Researcher: The target is Immunity protein 51 from Isosphaeraceae: MGGEAYFVAPDACPRRSVSDHVQQLTATGYPCREEADEWGHWVVFDGLESTLNFTVEEGVAVFATFEMAVMNDPPELFDAVERAFAEAGWETGPVEEG

The starting nanobody, numbered sequentially along its chain, is: EVQLVESGGGVVQPGGSLRLSCVASRIPSRPSVMAWYRQTPGNQRDWLATISNTGKKVYADSVKGRFTVSRDNAKNTVYLQMNSLRPEDTALYYCRDEAHRYWGQGTLVTVSS

Predicted structure:
């Protein structure tokens, strides 16, 4: 399964920065880092092609979009990402294949 | 690459309304997570609203209740309905494809008496 997924922080969710999420994602066994540009908060996984893009409101991550590179990346990456967001209390949207 | 074109900006008095459009020009195009941002001179772009590929909508606190994001996937278009406009809403408004690093060129909204 491949494509695009999203994750949403509910109002009651603890307020967390992108850096907090990167730390948690790295702990899942998929090292990653933030590649912030002027207008975006992108997270890339070392040696992989899938990406996360965080939406930030005043330093707080509120939404994330995950683009899966199913041809080149291990399918277990999505499971690890989904589990990390679930542990943070976020909701996961339906996957859409591109 | 996807090209995004915003339109609908203009000059309006406080309390007025405007509807912005963002058209994705690449064919074939699939629905993607799309967002609206705005930027004033000397500041970073501020996130306003996101609409997911399935229609889930999320808003920044500053615009909740006044702005509504929507989409028409048959037209590859995302809209931002802005009501009860205030002078502080004056900005350059951008749409963005949140799954990719694509921005529109922006459309200017000026709210002044």
């Amino acid at each position: 399964m491949g494509g695009e997924a999203y994750f949403v922080a509910p109002d009651a969710c603890p307020r967390r920065s992108v850096s907090d999420h990167v730390q948690q994602l790295t702990a899942t066994g998929y090292p990653c880092r933030e590649e912030a540009d002027e207008w975006g908060h992108w997270v890339v996984f070392d040696g992989l092609e899938s990406t996360l893009n965080f939406t930030v409101e005043e330093g707080v991550a509120v939404f994330a979009t995950f683009e899966m590179a199913v041809m080149n990346d291990p399918p277990e990456l999505f499971d690890a990402v989904e589990r990390a967001f679930a542990e943070a209390g976020w909701e996961t949207g339906p996957v859409e294949e591109g | 690459e996807v090209q995004l074109v915003e339109s609908g900006g203009g000059v309006v008095q406080p309390g007025g309304s405007l509807r912005l459009s963002c058209v994705a020009s690449r064919i074939p195009s699939r629905p993607s997570v799309m967002a609206w941002y705005r930027q004033t001179p000397g500041n970073q772009r501020d996130w306003l609203a996101t609409i997911s590929n399935t229609g889930k909508k999320v808003y920044a606190d500053s615009v909740k209740g006044r702005f509504t994001v929507s989409r028409d996937n048959a037209k590859n278009t995302v809209y931002l309905q802005m009501n009860s406009l205030r002078p502080e809403d004056t900005a350059l408004y951008y749409c963005r494809d949140e799954a990719h690093r694509y921005w529109g060129q922006g459309t200017l909204v000026t709210v002044s008496s």

Modeller: The structures and all effects on binding are computed from predictions of the interface, not measured.

Researcher: What does S52V do in the binder's CDR2?

Modeller: Computed binding goes up. Serine touches only the target's Y6, while valine also reaches F63 and V95, and binder T54 gains a hydrogen bond to the target's P94 backbone. A small hydrophobic side chain probably suits this aromatic patch. The gain comes even though binder R30 loses its salt bridges to target E4 and E67. S52V joins the parent sequence.

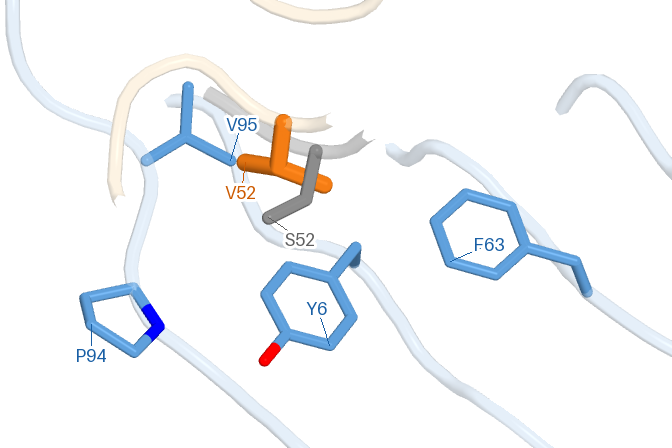
S52V beside target Y6, F63, P94 and V95, with the old side chain gray, the new one orange and target residues blue. Dashes in these pictures mark polar contacts in a single prediction; only those that persist from model to model count as bonds in the text.

Researcher: What about T54D, in the same loop?

Modeller: The modelled interaction gets weaker. Threonine lies against target P94, V95 and E96 and hydrogen-bonds to the P94 backbone. Aspartate trades all that for contact and a hydrogen bond with target Y6, apparently a poor exchange in this setting. The parent sequence keeps T54.

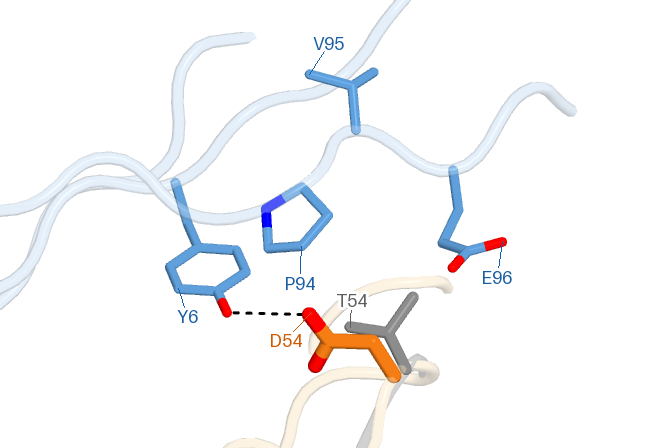
T54D with target Y6, P94, V95 and E96.

Researcher: And K56L, further along CDR2?

Modeller: That strengthens the modelled interaction. Both lysine and leucine rest against target Y6, but leucine offers the ring a branched, uncharged surface, which may fit better. Other contacts shift too, with binder S32 reaching target V95 as V52 leaves it, so the cause may not be purely local. K56L is carried forward.

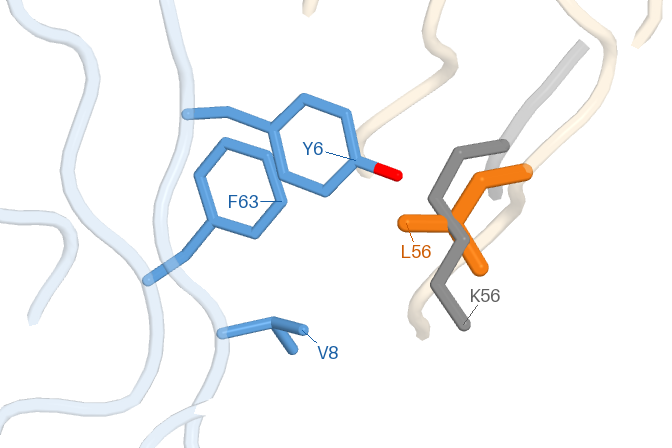
K56L near target Y6, V8 and F63.

Researcher: How does H100F fare in CDR3?

Modeller: Computed binding stays about the same. Histidine and phenylalanine both just graze target W42, so the new ring has little to work with. Small gains nearby, including a hydrogen bond from binder E98 to target N53, bring no clear benefit. The edit is not kept.

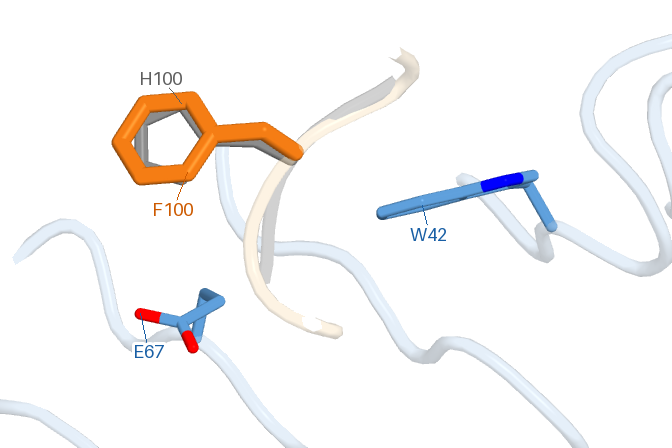
H100F with target W42 and E67.

Researcher: What happens next door with A99F?

Modeller: The modelled interaction is essentially unchanged. Alanine only brushes the target, whereas phenylalanine settles against target E4 and T65. Binder E98 swaps its packing with T65 for a backbone hydrogen bond. The contacts look fuller, but that alone does not improve the prediction, and the parent sequence retains A99.

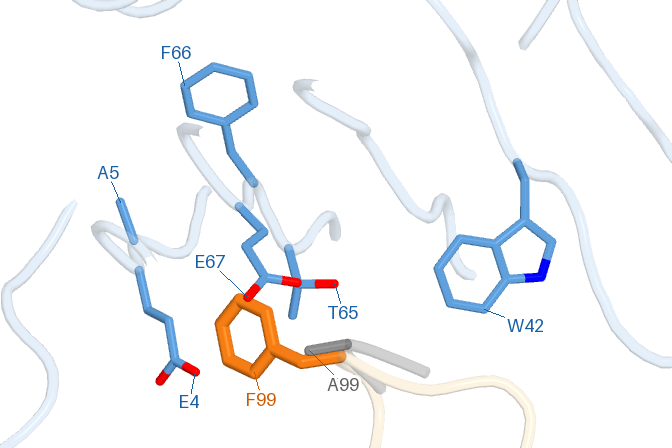
A99F among target E4, W42, T65 and E67.

Researcher: What does T54D do now that L56 is present?

Modeller: Computed binding drops sharply. Threonine touches target V95 and E96, while aspartate finds no stable partner. Binder N53 also loses its hydrogen bond to the E96 backbone, and binder S32 leaves V95. This edge of the interface seems to loosen with nothing to compensate, so T54 stays.

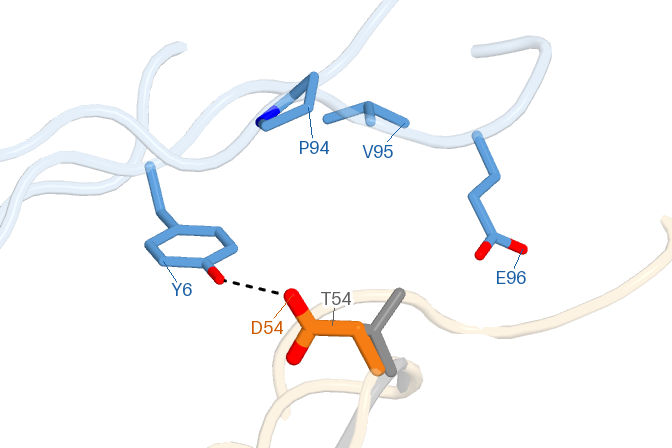
T54D shown against target Y6, P94, V95 and E96.

Researcher: And the combination N53D + T54D + A99F + H100F?

Modeller: Computed binding rises, and this becomes the parent sequence. In CDR2, D54 touches and hydrogen-bonds to target Y6, while D53 gives up asparagine's hydrogen bond and sits near the like charge of target E96. In CDR3, F99 covers target E4, T65 and E67, binder E98 gains a backbone hydrogen bond to T65, and F100 remains peripheral.

Researcher: Can any one edit take the credit?

Modeller: No. Singly, T54D lowers computed binding and the phenylalanines are neutral, while N53D has no design of its own. The edits may depend on one another, but the contacts don't show how.

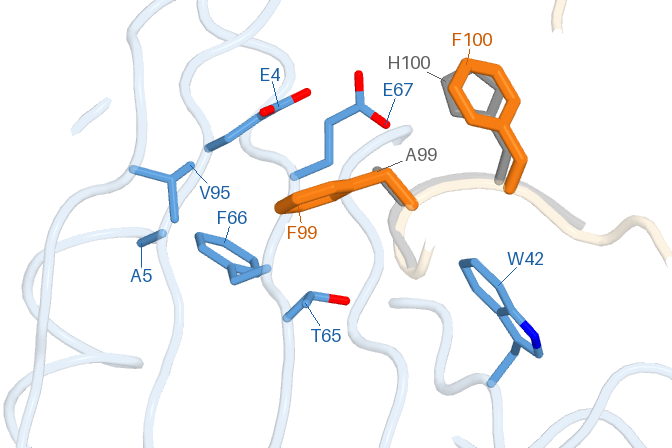
The A99F + H100F part of the design, with target E4, W42, T65 and E67.

Researcher: What comes of V52I + F99N + F100K + R101L?

Modeller: The modelled interaction gets much weaker, and the binder can't be placed reliably on the target. In the parent sequence, V52 meets target Y6 and F63, F99 covers the patch around T65, and R101 pairs with target E35. Disturbing these together may remove too much support, but there are no trustworthy new contacts from which to assign blame. None of the edits is kept.

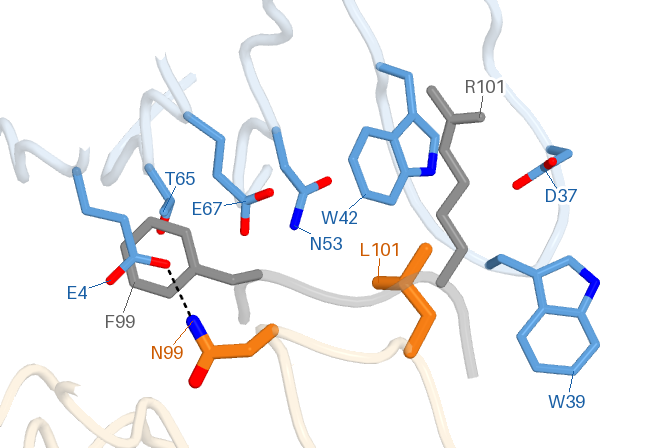
The F99N + R101L part of the design, with target E4, W39, W42, T65 and E67.

Researcher: What about R101L alone?

Modeller: Computed binding goes down. Arginine forms a salt bridge with target E35 and lies along W39 and W42. Leucine loses these and touches target N53 instead, while binder W103 loses its hydrogen bond to the target's E38 backbone. A site mixing acids with tryptophans probably prefers a long side chain with a positive tip. R101 stays.

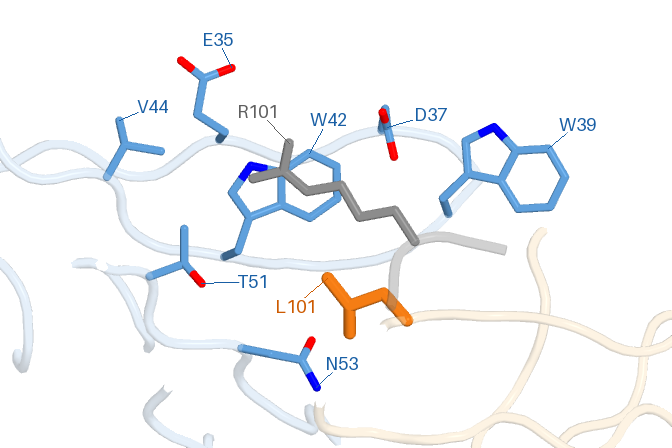
R101L near target E35, W39, W42 and N53.

Researcher: How does F99R compare with the parent sequence?

Modeller: It makes the modelled interaction far weaker. Arginine gains a salt bridge to target E4 but lacks the ring's contact with T65 and E67. Binder V33 and the E98 backbone also let go of T65. An exposed charge pair seems a poor substitute for that coverage, so F99 remains.

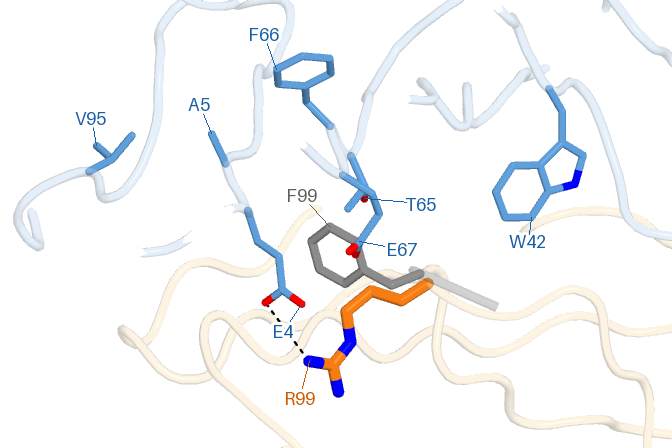
F99R with target E4, T65 and E67.

Researcher: And R101K?

Modeller: There is little change in computed binding. Lysine preserves the salt bridge to target E35 and the contact with W39 and W42, and adds a bridge to D37. Set beside leucine, this suggests that length and positive charge matter more than which basic residue supplies them. The parent sequence keeps arginine.

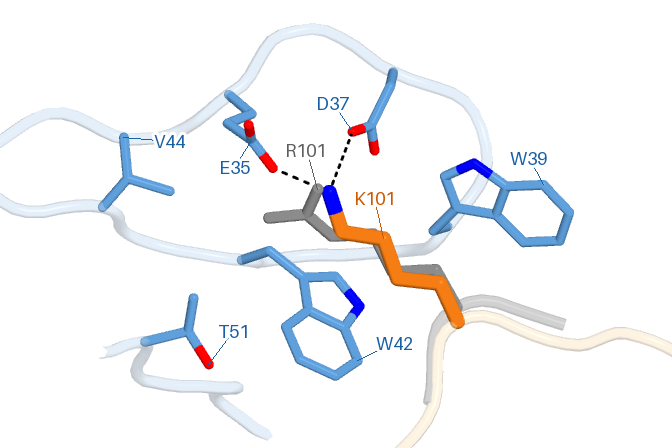
R101K among target E35, D37, W39 and W42.

Researcher: What is the effect of F100V?

Modeller: The modelled interaction holds about level. Valine, like phenylalanine and histidine, only skims target W42. The position probably tolerates different shapes because it lies at the fringe of the interface. F100 stays.

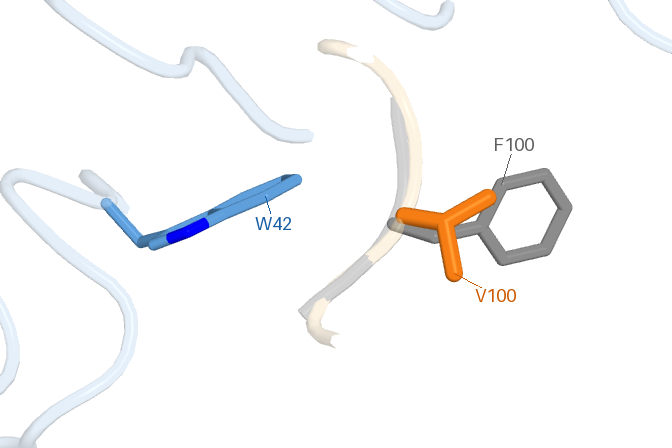
F100V beside target W42.

Researcher: What does R96P do at the base of CDR3?

Modeller: Computed binding falls steeply. Arginine hydrogen-bonds to the target's W39 backbone, and proline makes no lasting contact. The losses spread: binder E98 loses its backbone hydrogen bonds to target N53 and T65, and binder R101 its salt bridge to E35. Proline restricts the backbone and lacks an amide hydrogen, so it may reshape the whole loop. R96 is retained.

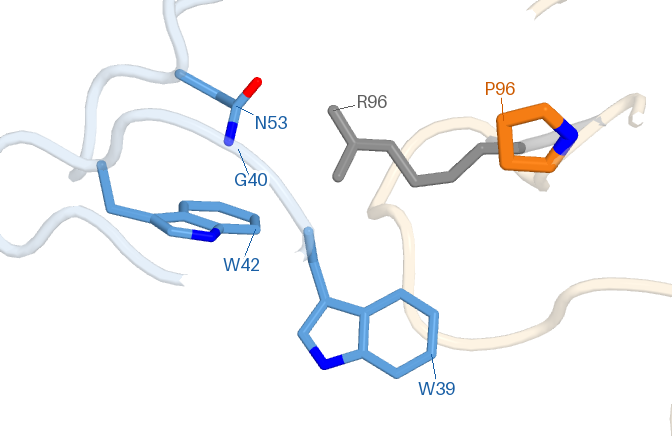
R96P with target W39, G40, W42 and N53.

Researcher: How about F99T?

Modeller: The modelled interaction weakens greatly. Of the target residues under the ring, threonine keeps E67 but loses E4 and T65, and binder E98 again loses its backbone hydrogen bond to T65. Threonine is probably too small to span the patch, and the edit is dropped.

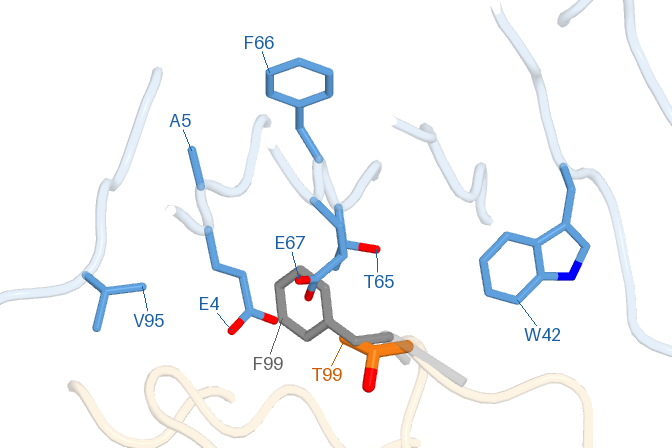
F99T near target E4, T65 and E67.

Researcher: Back in CDR2, what happens with V52F?

Modeller: Computed binding goes down a long way. Phenylalanine keeps valine's contacts with target Y6 and F63 and adds V8, but binder V33 loses F63 and binder L56 loses Y6. The large ring seems to crowd out its neighbors. Since valine also beats serine, modest hydrophobic bulk looks preferable, and V52 stays.

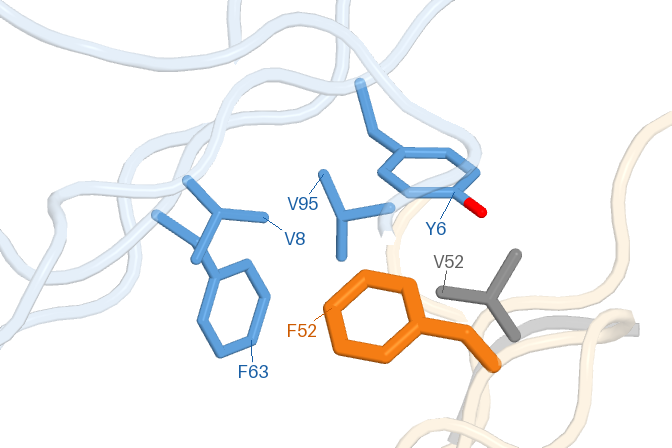
V52F among target Y6, V8 and F63.

Researcher: And F99L?

Modeller: The result is a much weaker modelled interaction. Leucine touches only target E4, leaving T65 and E67, and binder E98's backbone hydrogen bond to T65 disappears. Being hydrophobic is apparently not enough. This parent sequence seems to rely on the broad, flat ring, although adding it to an earlier one made no difference. F99 is kept.

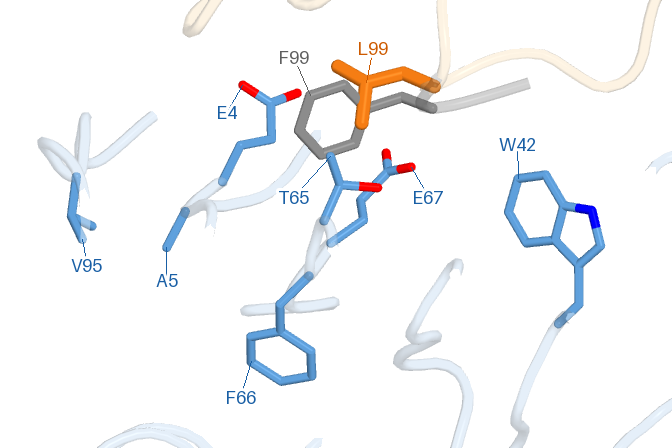
F99L with target E4, T65 and E67.

Researcher: What about S32K + V33I + V52T + F99L?

Modeller: Computed binding goes down heavily. In CDR1, K32 replaces serine's hydrogen bond to target E4 with a salt bridge, and I33 adds target Y6 to its contacts with F63 and T65. T52 touches Y6 and F63 as valine does, while L99 again reaches only E4. F99L could account for the fall, given its effect alone. The other edits don't rescue it, and their separate effects are unknown. The parent sequence stands.

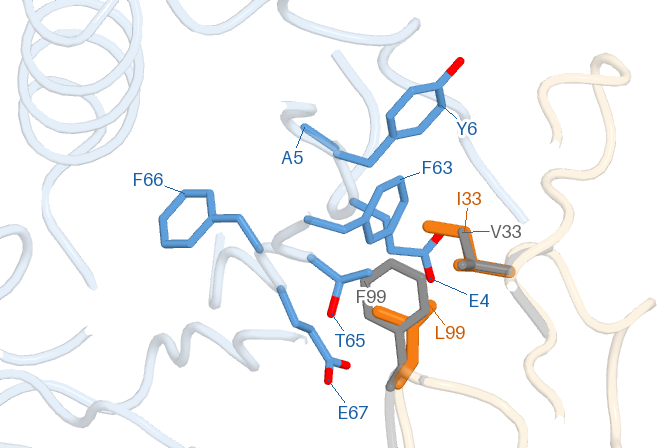
The V33I + F99L part of the design, with target E4, Y6, F63, T65 and E67.

Researcher: Which design is best overall?

Modeller: The one carrying S52V + N53D + T54D + K56L + A99F + H100F. Its computed binding is far above that of the starting nanobody, and its interface is predicted with confidence.

Its sequence is: EVQLVESGGGVVQPGGSLRLSCVASRIPSRPSVMAWYRQTPGNQRDWLATIVDDGLKVYADSVKGRFTVSRDNAKNTVYLQMNSLRPEDTALYYCRDEFFRYWGQGTLVTVSS

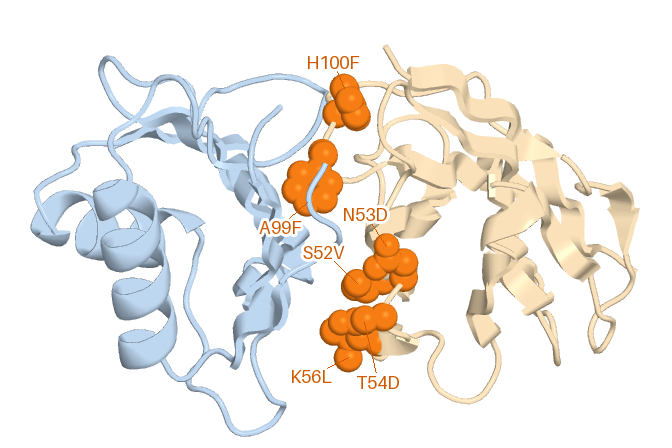
The whole final complex, with the target pale blue, the binder pale orange and side chains that differ from the start as orange spheres.

Researcher: What does this target want from a binder?

Modeller: The predictions favor compact hydrophobic side chains over the target's strand residues Y6, V8 and F63, notably valine at binder position 52 and leucine at 56. Binder V33, T50 and V58 also cover F63, and framework W47 lies across target T55, E57 and V62, though none of these is varied alone.

In CDR3, they favor phenylalanine at 99 in the final sequence, spanning target E4, T65 and E67. Position 101 suits arginine or lysine, pairing with target E35 while lying along W39 and W42. R96 holds the target's W39 backbone, and E98 hydrogen-bonds to its N53, T55 and T65. Position 100 accepts histidine, phenylalanine or valine.

They disfavor a bulky ring at 52, proline at 96, leucine at 101, and replacing F99 with arginine, threonine or leucine. Aspartate at 54 appears in an improved design only alongside its companion edits, so it should not be copied alone. An added salt bridge or contact is no guarantee of stronger predicted binding, especially when it costs the surrounding fit.